Biochemist: A tryptophan sits in a loop at the binding site of this DUF551 domain-containing protein from Alcaligenes. What suits the surface around it?

The target: MSDIMLNAVIQMPYEMAMKDELSRRQFYERANQALNERNAKAAEIERLRQPWISVAECLPEPGLTVFVYSPPQPDDWPDSVRIGFDAVDPEDGESWINHNAHYEHYCCVAKGDTPMTGPSQKAPYTHWMPVPAIPAALSGESK

The starting minibinder, 63 residues long: MSEEEVEDIRRRAVRLMKMQMRGEPFSEEEWLEFISVMMEMHPVIRDNPDFFERLLEELEEDL

A model of the two together, with the target as the first chain:
């Protein structure tokens, strides 16, 4: 059996799953929809009790700017943020865009001659809250 | 920050967060106040580590 045929046999299950098995594709789509619906319901229940949503329960829609809360810690660094704005990174759906940028900056500065403490790679957020929609007059569309 | 200022920030935060819980639309003035209150809470939490937890408890008590 040629190397071309062996490679096709090894890759066939993966490519069939990815390319288009209609019933398999429909199954994954339904499963994903059910997970998204469960996550949306969990977020709605938390908002009904109070507007701050636990990161451990669910995350906001990736790319959506929200308020974030970081509880005070005894060993916090000087510029640690308690209340701020951030968004989940659409590329991974797990990390936070502004926190990642802050961490990357810290990593660049910490390689210098000045020792410093700074943020961990994982965001310290415990809660998030949706930002209310900006009224049209504030968006600069008013006359 | 004085205790009066902290209490003022807490009351403003609770009122605006209850509006958000109820899905009420914000006027321009209310939206700006919401942003302002969120920014003012940062130093309050630094000086009063229990502030956020107490805020959540108050919001839940009014449900």
């Amino acid at each position: 059996m040629s190397d071309i045929m062996l490679n096709a046999v090894i890759q066939m299950p993966y490519e069939m799953a990815m390319k288009d098995e209609l019933s398999r594709r429909q199954f994954y789509e339904r499963a994903n929809q059910a997970l998204n619906e469960r996550n949306a319901k969990a977020a709605e229940i938390e908002r009904l009790r109070q507007p701050w949503i636990s990161v451990a329960e669910c995350l906001p829609e990736p790319g959506l700017t929200v308020f974030v809360y970081s509880p005070p810690q005894p060993d916090d660094w000087p510029d640690s943020v308690r209340i701020g704005f951030d968004a989940v990174d659409p590329e991974d759906g797990e990390s936070w865009i502004n926190h990642n940028a802050h961490y990357e900056h810290y990593c660049c500065v910490a390689k210098g001659d000045t020792p410093m403490t700074g943020p961990s790679q994982k965001a310290p957020y415990t809660h998030w809250m949706p930002v209310p929609a900006i009224p049209a007059a504030l968006s600069g569309e008013s006359k | 920050m004085s205790e009066e200022e902290v209490e003022d920030i807490r009351r403003r935060a609770v009122r605006l967060m209850k509006m958000q819980m109820r899905g009420e639309p914000f006027s321009e003035e209310e939206w700006l106040e919401f942003i302002s209150v969120m920014m003012e809470m940062h130093p309050v939490i630094r000086d009063n580590p229990d502030f956020f937890e107490r805020l959540l408890e108050e919001l839940e008590e009014d449900l």

Structural biologist: That is the target's Trp52, which meets binder Met17, Met38, Phe52 and Leu56. Every complex here is modelled, so structures and outcomes alike are predictions rather than measurements.

Biochemist: What comes of changing the binder's isoleucine 35 to phenylalanine, isoleucine 45 to leucine and phenylalanine 52 to threonine?

Structural biologist: Predicted affinity falls sharply, and no reliable complex emerges. Threonine probably cannot replace the ring lying against target Trp52, Tyr69 and His127, though no substitution is isolated.

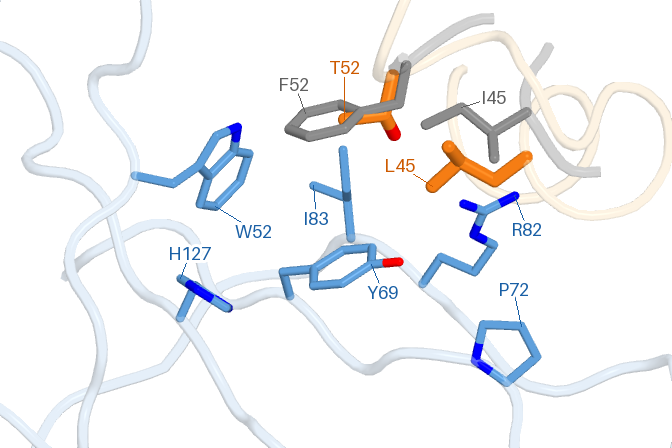
Isoleucine 45 to leucine and phenylalanine 52 to threonine near target Trp52 and Tyr69, with old side chains gray, new ones orange and target residues blue. Dashes in these pictures mark polar contacts in a single prediction; only those that persist from model to model count as bonds in the text.

Biochemist: And glutamine 20 to methionine, leucine 32 to methionine and leucine 56 to proline?

Structural biologist: A large predicted loss, with the binder's placement uncertain. Methionine cannot reproduce glutamine's hydrogen bond to the target's Pro130 backbone, and proline may disrupt the binder's third helix.

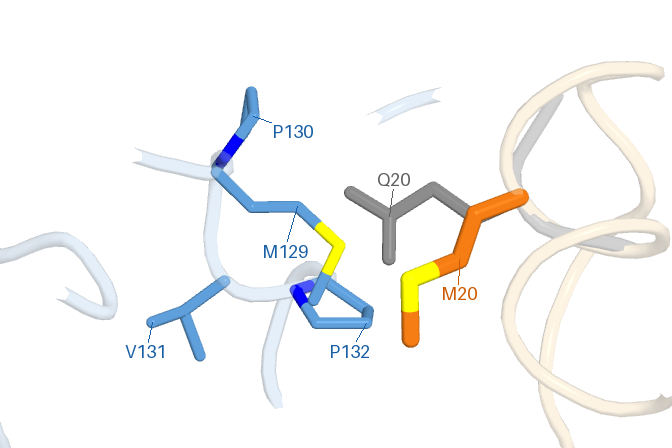
Glutamine 20 to methionine, overlaid on the earlier pose near target Pro130.

Biochemist: What about methionine 17 to phenylalanine, isoleucine 45 to leucine and leucine 56 to histidine?

Structural biologist: Predicted binding is weaker. Phenylalanine keeps methionine's partners, but the new leucine misses target Pro72. Histidine trades packing against target Trp52 and His127 for a hydrogen bond to Trp52's backbone, perhaps a poor exchange.

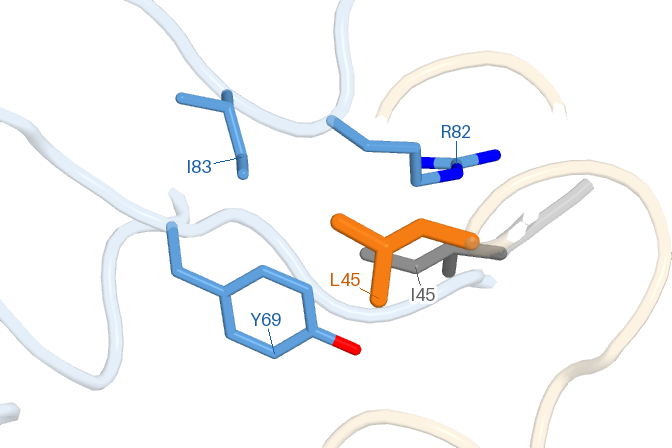
Isoleucine 45 to leucine near target Tyr69 and Ile83, with the old binder overlaid on the new pose.

Biochemist: Next, isoleucine 35 to methionine, histidine 42 to serine and glutamate 61 to lysine?

Structural biologist: Predicted affinity rises, making this the baseline for further steps. Serine keeps histidine's hydrogen bond to the target's Arg82 backbone and adds Ile83's, possibly because a small side chain fits closer. Methionine retains target Phe67 and exchanges Phe85 for Pro132, while position 61 makes no steady contact. Binder Arg46 also gains a hydrogen bond to the target's Ser80 backbone.

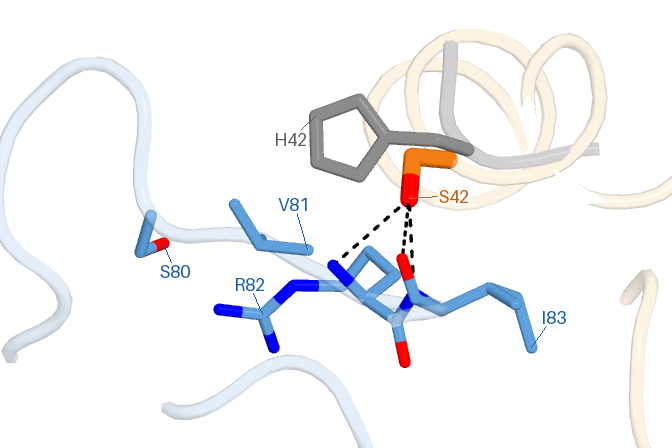
Histidine 42 to serine beside target Arg82 and Ile83.

Biochemist: From there, phenylalanine 26 to leucine, tryptophan 31 to glutamate and phenylalanine 52 to leucine?

Structural biologist: Predicted binding is much weaker, with no dependable arrangement. Binder Trp31 normally covers target Pro132, Ile134, Pro135 and Leu138 and hydrogen-bonds to the backbone there. Glutamate would bring charge to that greasy patch.

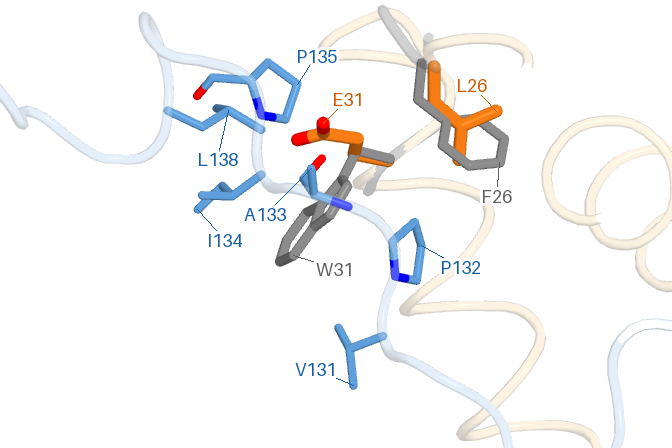
Tryptophan 31 to glutamate and phenylalanine 26 to leucine, overlaid on the earlier pose near target Pro132.

Biochemist: How about isoleucine 45 to tryptophan, phenylalanine 52 to leucine and leucine 59 to lysine?

Structural biologist: Predicted affinity is far lower, and the new contacts are uncertain. Isoleucine nestles among target Tyr69, Pro72, Arg82 and Ile83, where tryptophan may be too bulky.

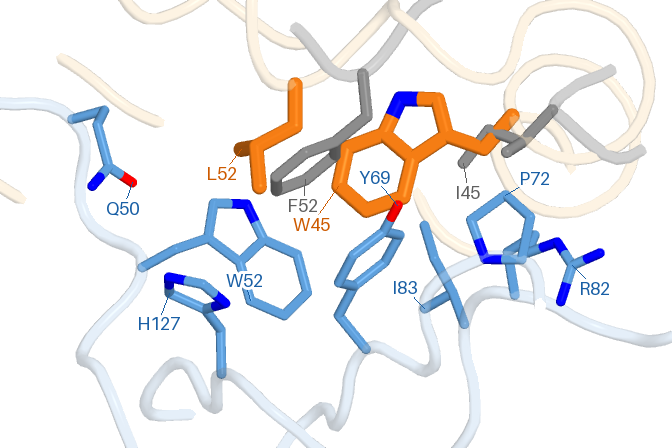
Isoleucine 45 to tryptophan and phenylalanine 52 to leucine near target Tyr69 and Pro72.

Biochemist: What of arginine 46 to glutamate, glutamate 60 to asparagine and aspartate 62 to glycine?

Structural biologist: A predicted gain, and all three carry forward. Binder position 46 gives up its bond to target Ser80 for a salt bridge with Arg82, so replacing a like charge with an opposite one plausibly helps. Asparagine keeps target Gln50, and glycine only grazes Arg47.

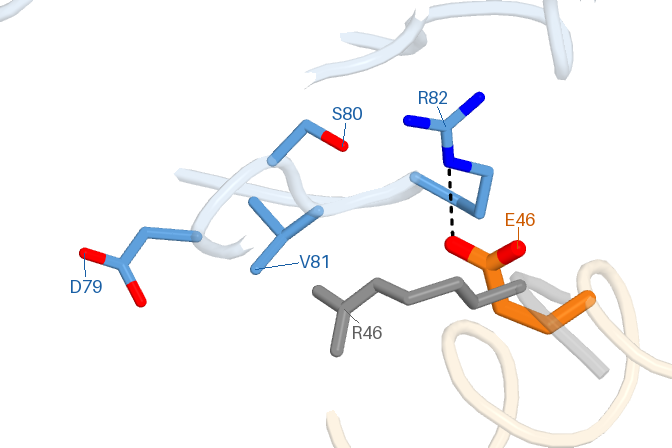
Arginine 46 to glutamate beside target Ser80 and Arg82.

Biochemist: Then arginine 22 to lysine, methionine 38 to arginine and glutamate 46 to aspartate?

Structural biologist: Predicted affinity falls. Aspartate preserves the salt bridge, and position 22 stays off the interface. Binder Arg38 hydrogen-bonds to the target's Ile83 backbone but leaves Trp52 and Met129, suggesting charge suits this hydrophobic spot poorly.

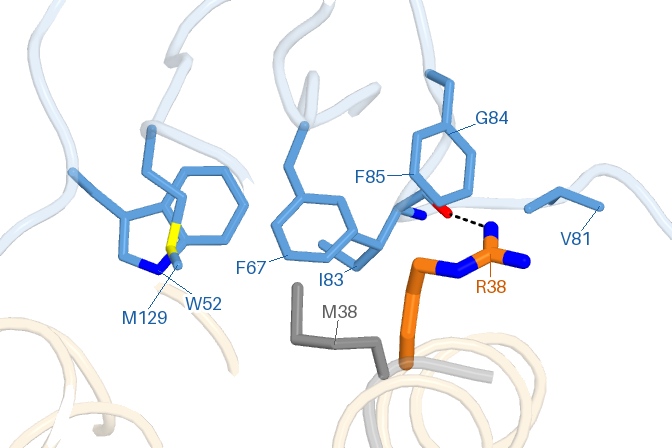
Methionine 38 to arginine among target Trp52, Phe67 and Ile83.

Biochemist: And phenylalanine 26 to leucine, methionine 38 to glutamate and isoleucine 45 to tryptophan?

Structural biologist: This step brings a large predicted loss and no trustworthy complex. Burying a carboxylate and crowding position 45 could both contribute.

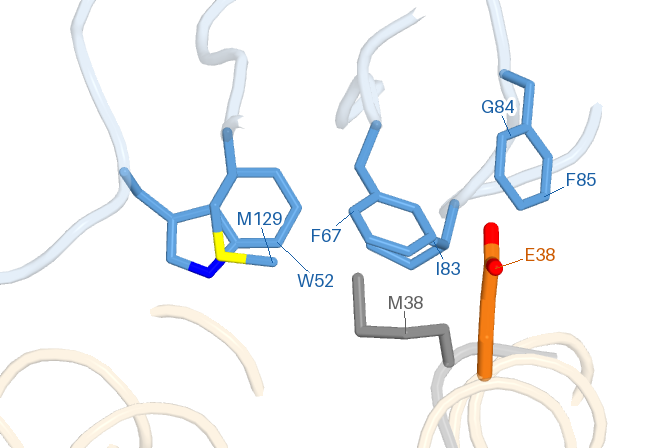
Methionine 38 to glutamate, overlaid on the earlier pose near target Phe67 and Met129.

Biochemist: What follows from phenylalanine 26 to glutamine, glutamate 28 to aspartate and methionine 38 to alanine?

Structural biologist: Weaker predicted binding. Glutamine merely brushes target Pro132, and aspartate loses Ala137. Alanine keeps only target Phe67, apparently too short to reach methionine's other partners.

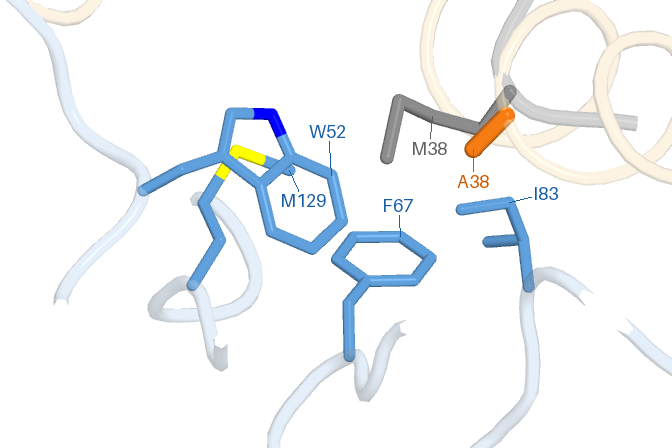
Methionine 38 to alanine near target Trp52 and Phe67.

Biochemist: Take phenylalanine 34 to alanine, phenylalanine 52 to leucine and asparagine 60 to tyrosine.

Structural biologist: Predicted affinity falls steeply, and the binder cannot be placed reliably. Removing both rings probably matters, since binder Phe34 covers target Phe67, Met129 and Pro132, while binder Phe52 meets the aromatic cluster around Tyr69.

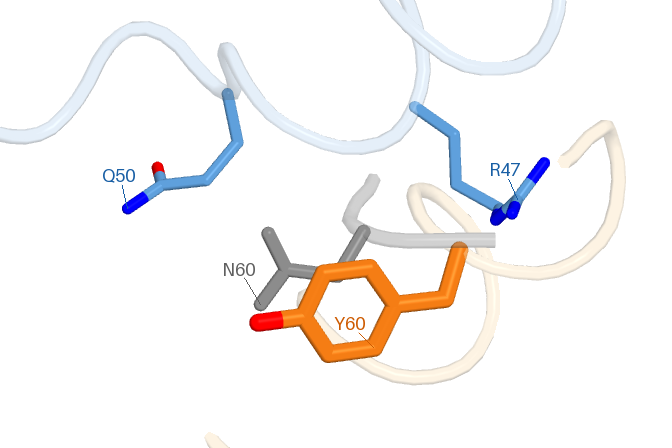
Asparagine 60 to tyrosine, overlaid on the earlier pose near target Arg47 and Gln50.

Biochemist: What about arginine 22 to asparagine, leucine 56 to glycine and leucine 59 to tyrosine?

Structural biologist: Predicted binding is far weaker. Glycine forfeits leucine's contacts with target Trp52 and His127 and may loosen the helix. Tyrosine shifts from target Gln50 to Pro51, and binder Met38 also loses Trp52.

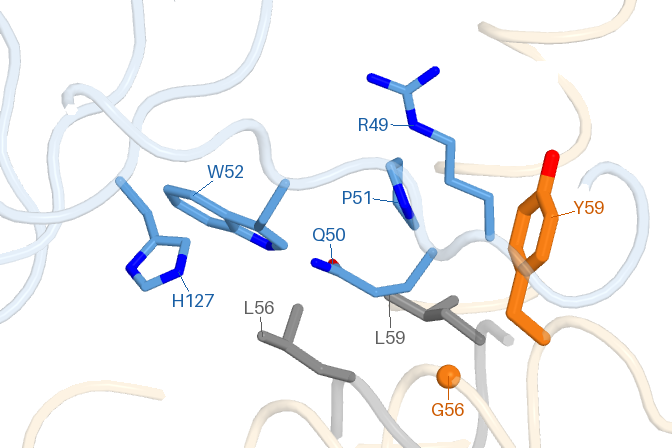
Leucine 59 to tyrosine and leucine 56 to glycine near target Pro51 and Trp52.

Biochemist: And glutamine 20 to tryptophan, phenylalanine 26 to leucine and phenylalanine 34 to leucine?

Structural biologist: Predicted affinity is essentially unchanged, so the baseline stays. Both leucines touch target Pro132, though position 34 loses Phe67 and Met129. Tryptophan drops the backbone hydrogen bond but spreads across target Pro51, Met129, Pro130 and Pro132, perhaps compensating.

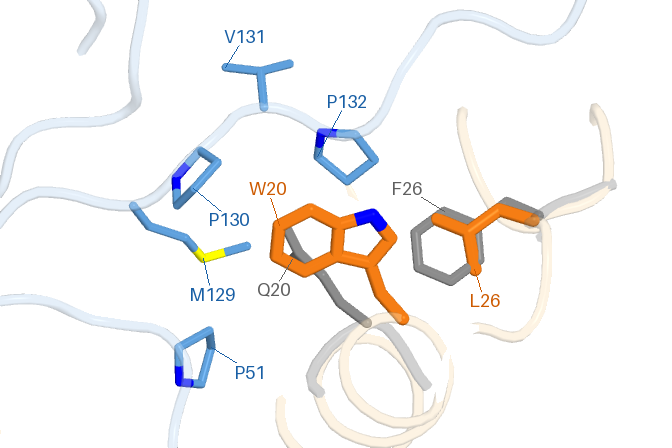
Glutamine 20 to tryptophan and phenylalanine 26 to leucine near target Pro130 and Pro132.

Biochemist: How do lysine 18 to valine, methionine 38 to isoleucine and glutamate 46 to isoleucine fare?

Structural biologist: Predicted affinity is lower. The salt bridge disappears, and binder Ile38 misses target Trp52 and Met129, so hydrophobicity alone seems insufficient. Position 18 remains out of contact.

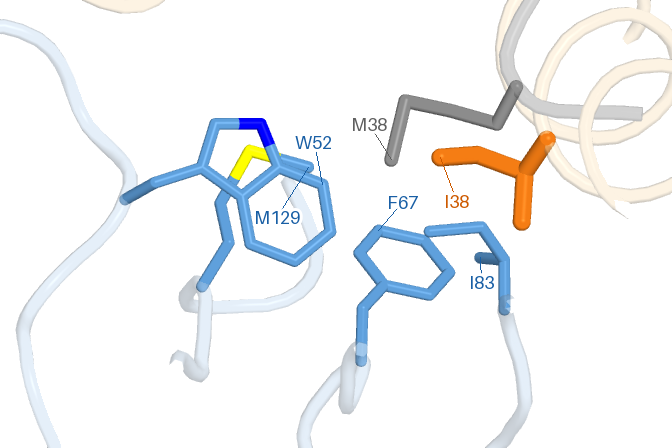
Methionine 38 to isoleucine near target Phe67 and Ile83.

Biochemist: And methionine 38 to phenylalanine, serine 42 to alanine and isoleucine 45 to methionine?

Structural biologist: A predicted loss. The ring reaches target Gly84 and Phe85 but leaves Met129, alanine loses serine's hydrogen bonding, and the new methionine misses target Pro72. Binder Glu46 also loses its salt bridge.

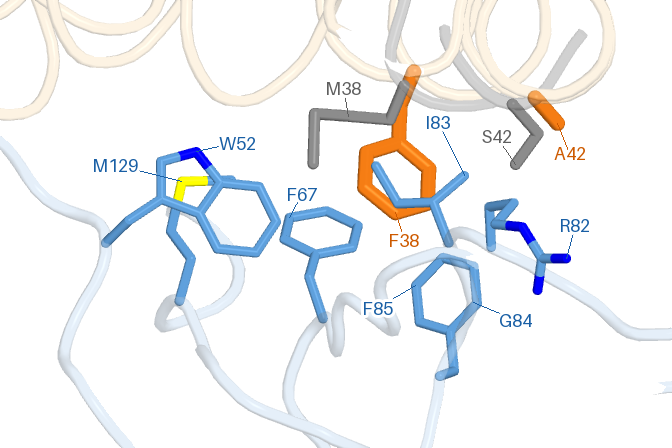
Methionine 38 to phenylalanine and serine 42 to alanine near target Ile83 and Phe85.

Biochemist: What of aspartate 8 to arginine, lysine 18 to arginine and proline 43 to valine?

Structural biologist: Predicted binding is stronger, and all three join the baseline. None steadily touches the target, so their contacts don't explain it. Replacing proline might steady the second helix. Elsewhere, binder Ser42 now rests against target Ile83, and binder Leu56 replaces Asn60 against target Gln50.

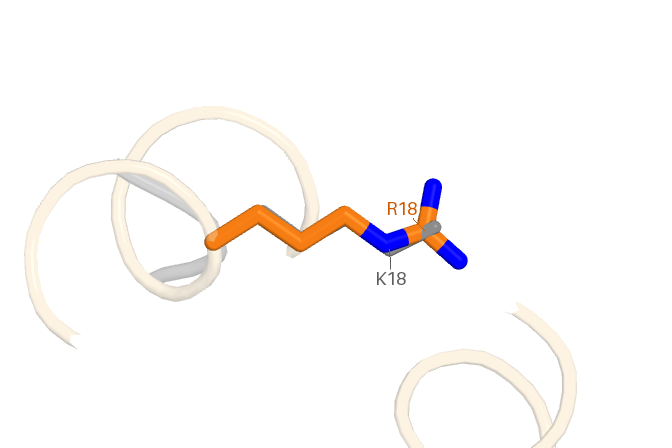
Lysine 18 to arginine, with no target residue close enough to draw.

Biochemist: Now tryptophan 31 to glutamate, methionine 35 to valine and phenylalanine 52 to leucine?

Structural biologist: Predicted affinity is much lower, without a credible binding geometry. The likely cost is again removing aromatic anchors from two separate patches.

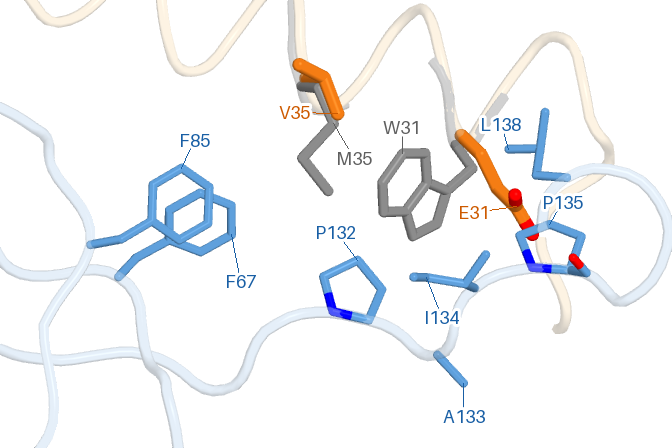
Tryptophan 31 to glutamate and methionine 35 to valine, overlaid on the earlier pose near target Phe67 and Pro132.

Biochemist: And methionine 35 to valine, serine 42 to lysine and phenylalanine 52 to serine?

Structural biologist: A large predicted loss, leaving the interface unresolved. Lysine may not fit against the target's backbone, and serine offers little to its aromatic cluster.

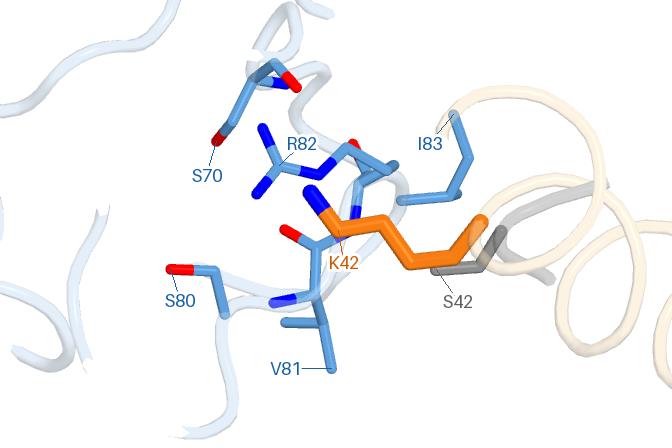
Serine 42 to lysine, overlaid on the earlier pose near target Arg82 and Ile83.

Biochemist: What about methionine 21 to isoleucine, phenylalanine 52 to isoleucine and leucine 63 to tryptophan?

Structural biologist: Predicted binding is far weaker, although positions 21 and 63 pick up target Arg49. Binder Ile52 keeps only target Tyr69, and binder Leu56 loses target Trp52, suggesting the phenylalanine supports this whole patch.

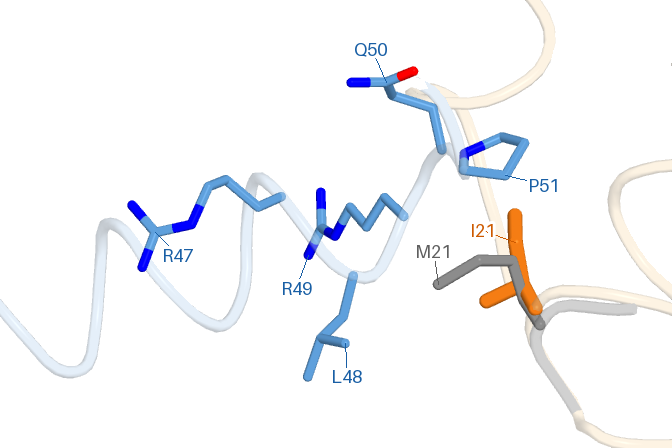
Methionine 21 to isoleucine near target Arg49, Gln50 and Pro51.

Biochemist: Which design comes out best, and what does this target want?

Structural biologist: The one carrying Arg8, Arg18, Met35, Ser42, Val43, Glu46, Asn60, Lys61 and Gly62, with a confidently modelled interface and far higher predicted affinity than the start.

Its sequence: MSEEEVERIRRRAVRLMRMQMRGEPFSEEEWLEFMSVMMEMSVVIEDNPDFFERLLEELNKGL

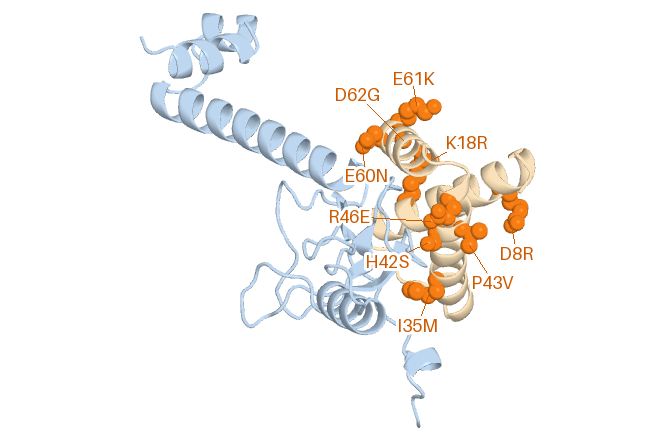
The final complex, target pale blue and binder pale orange, with side chains that differ from the start as orange spheres.

Structural biologist: Because substitutions come in groups, individual roles remain inferences. The predictions favor aromatic binder anchors, Trp31 along the target's Pro132 loop and Phe52 against target Trp52, Tyr69 and His127, supported by flexible Met38 and aliphatic Ile45 and Leu56. Near target Arg82, they favor a small hydrogen-bonding residue at binder position 42 and an acidic one at 46. Positions 20, 26 and 34 appear to accept some hydrophobic alternatives. They disfavor charge at 31 or 38, losing the ring at 52, extra bulk at 45, and proline or glycine at 56.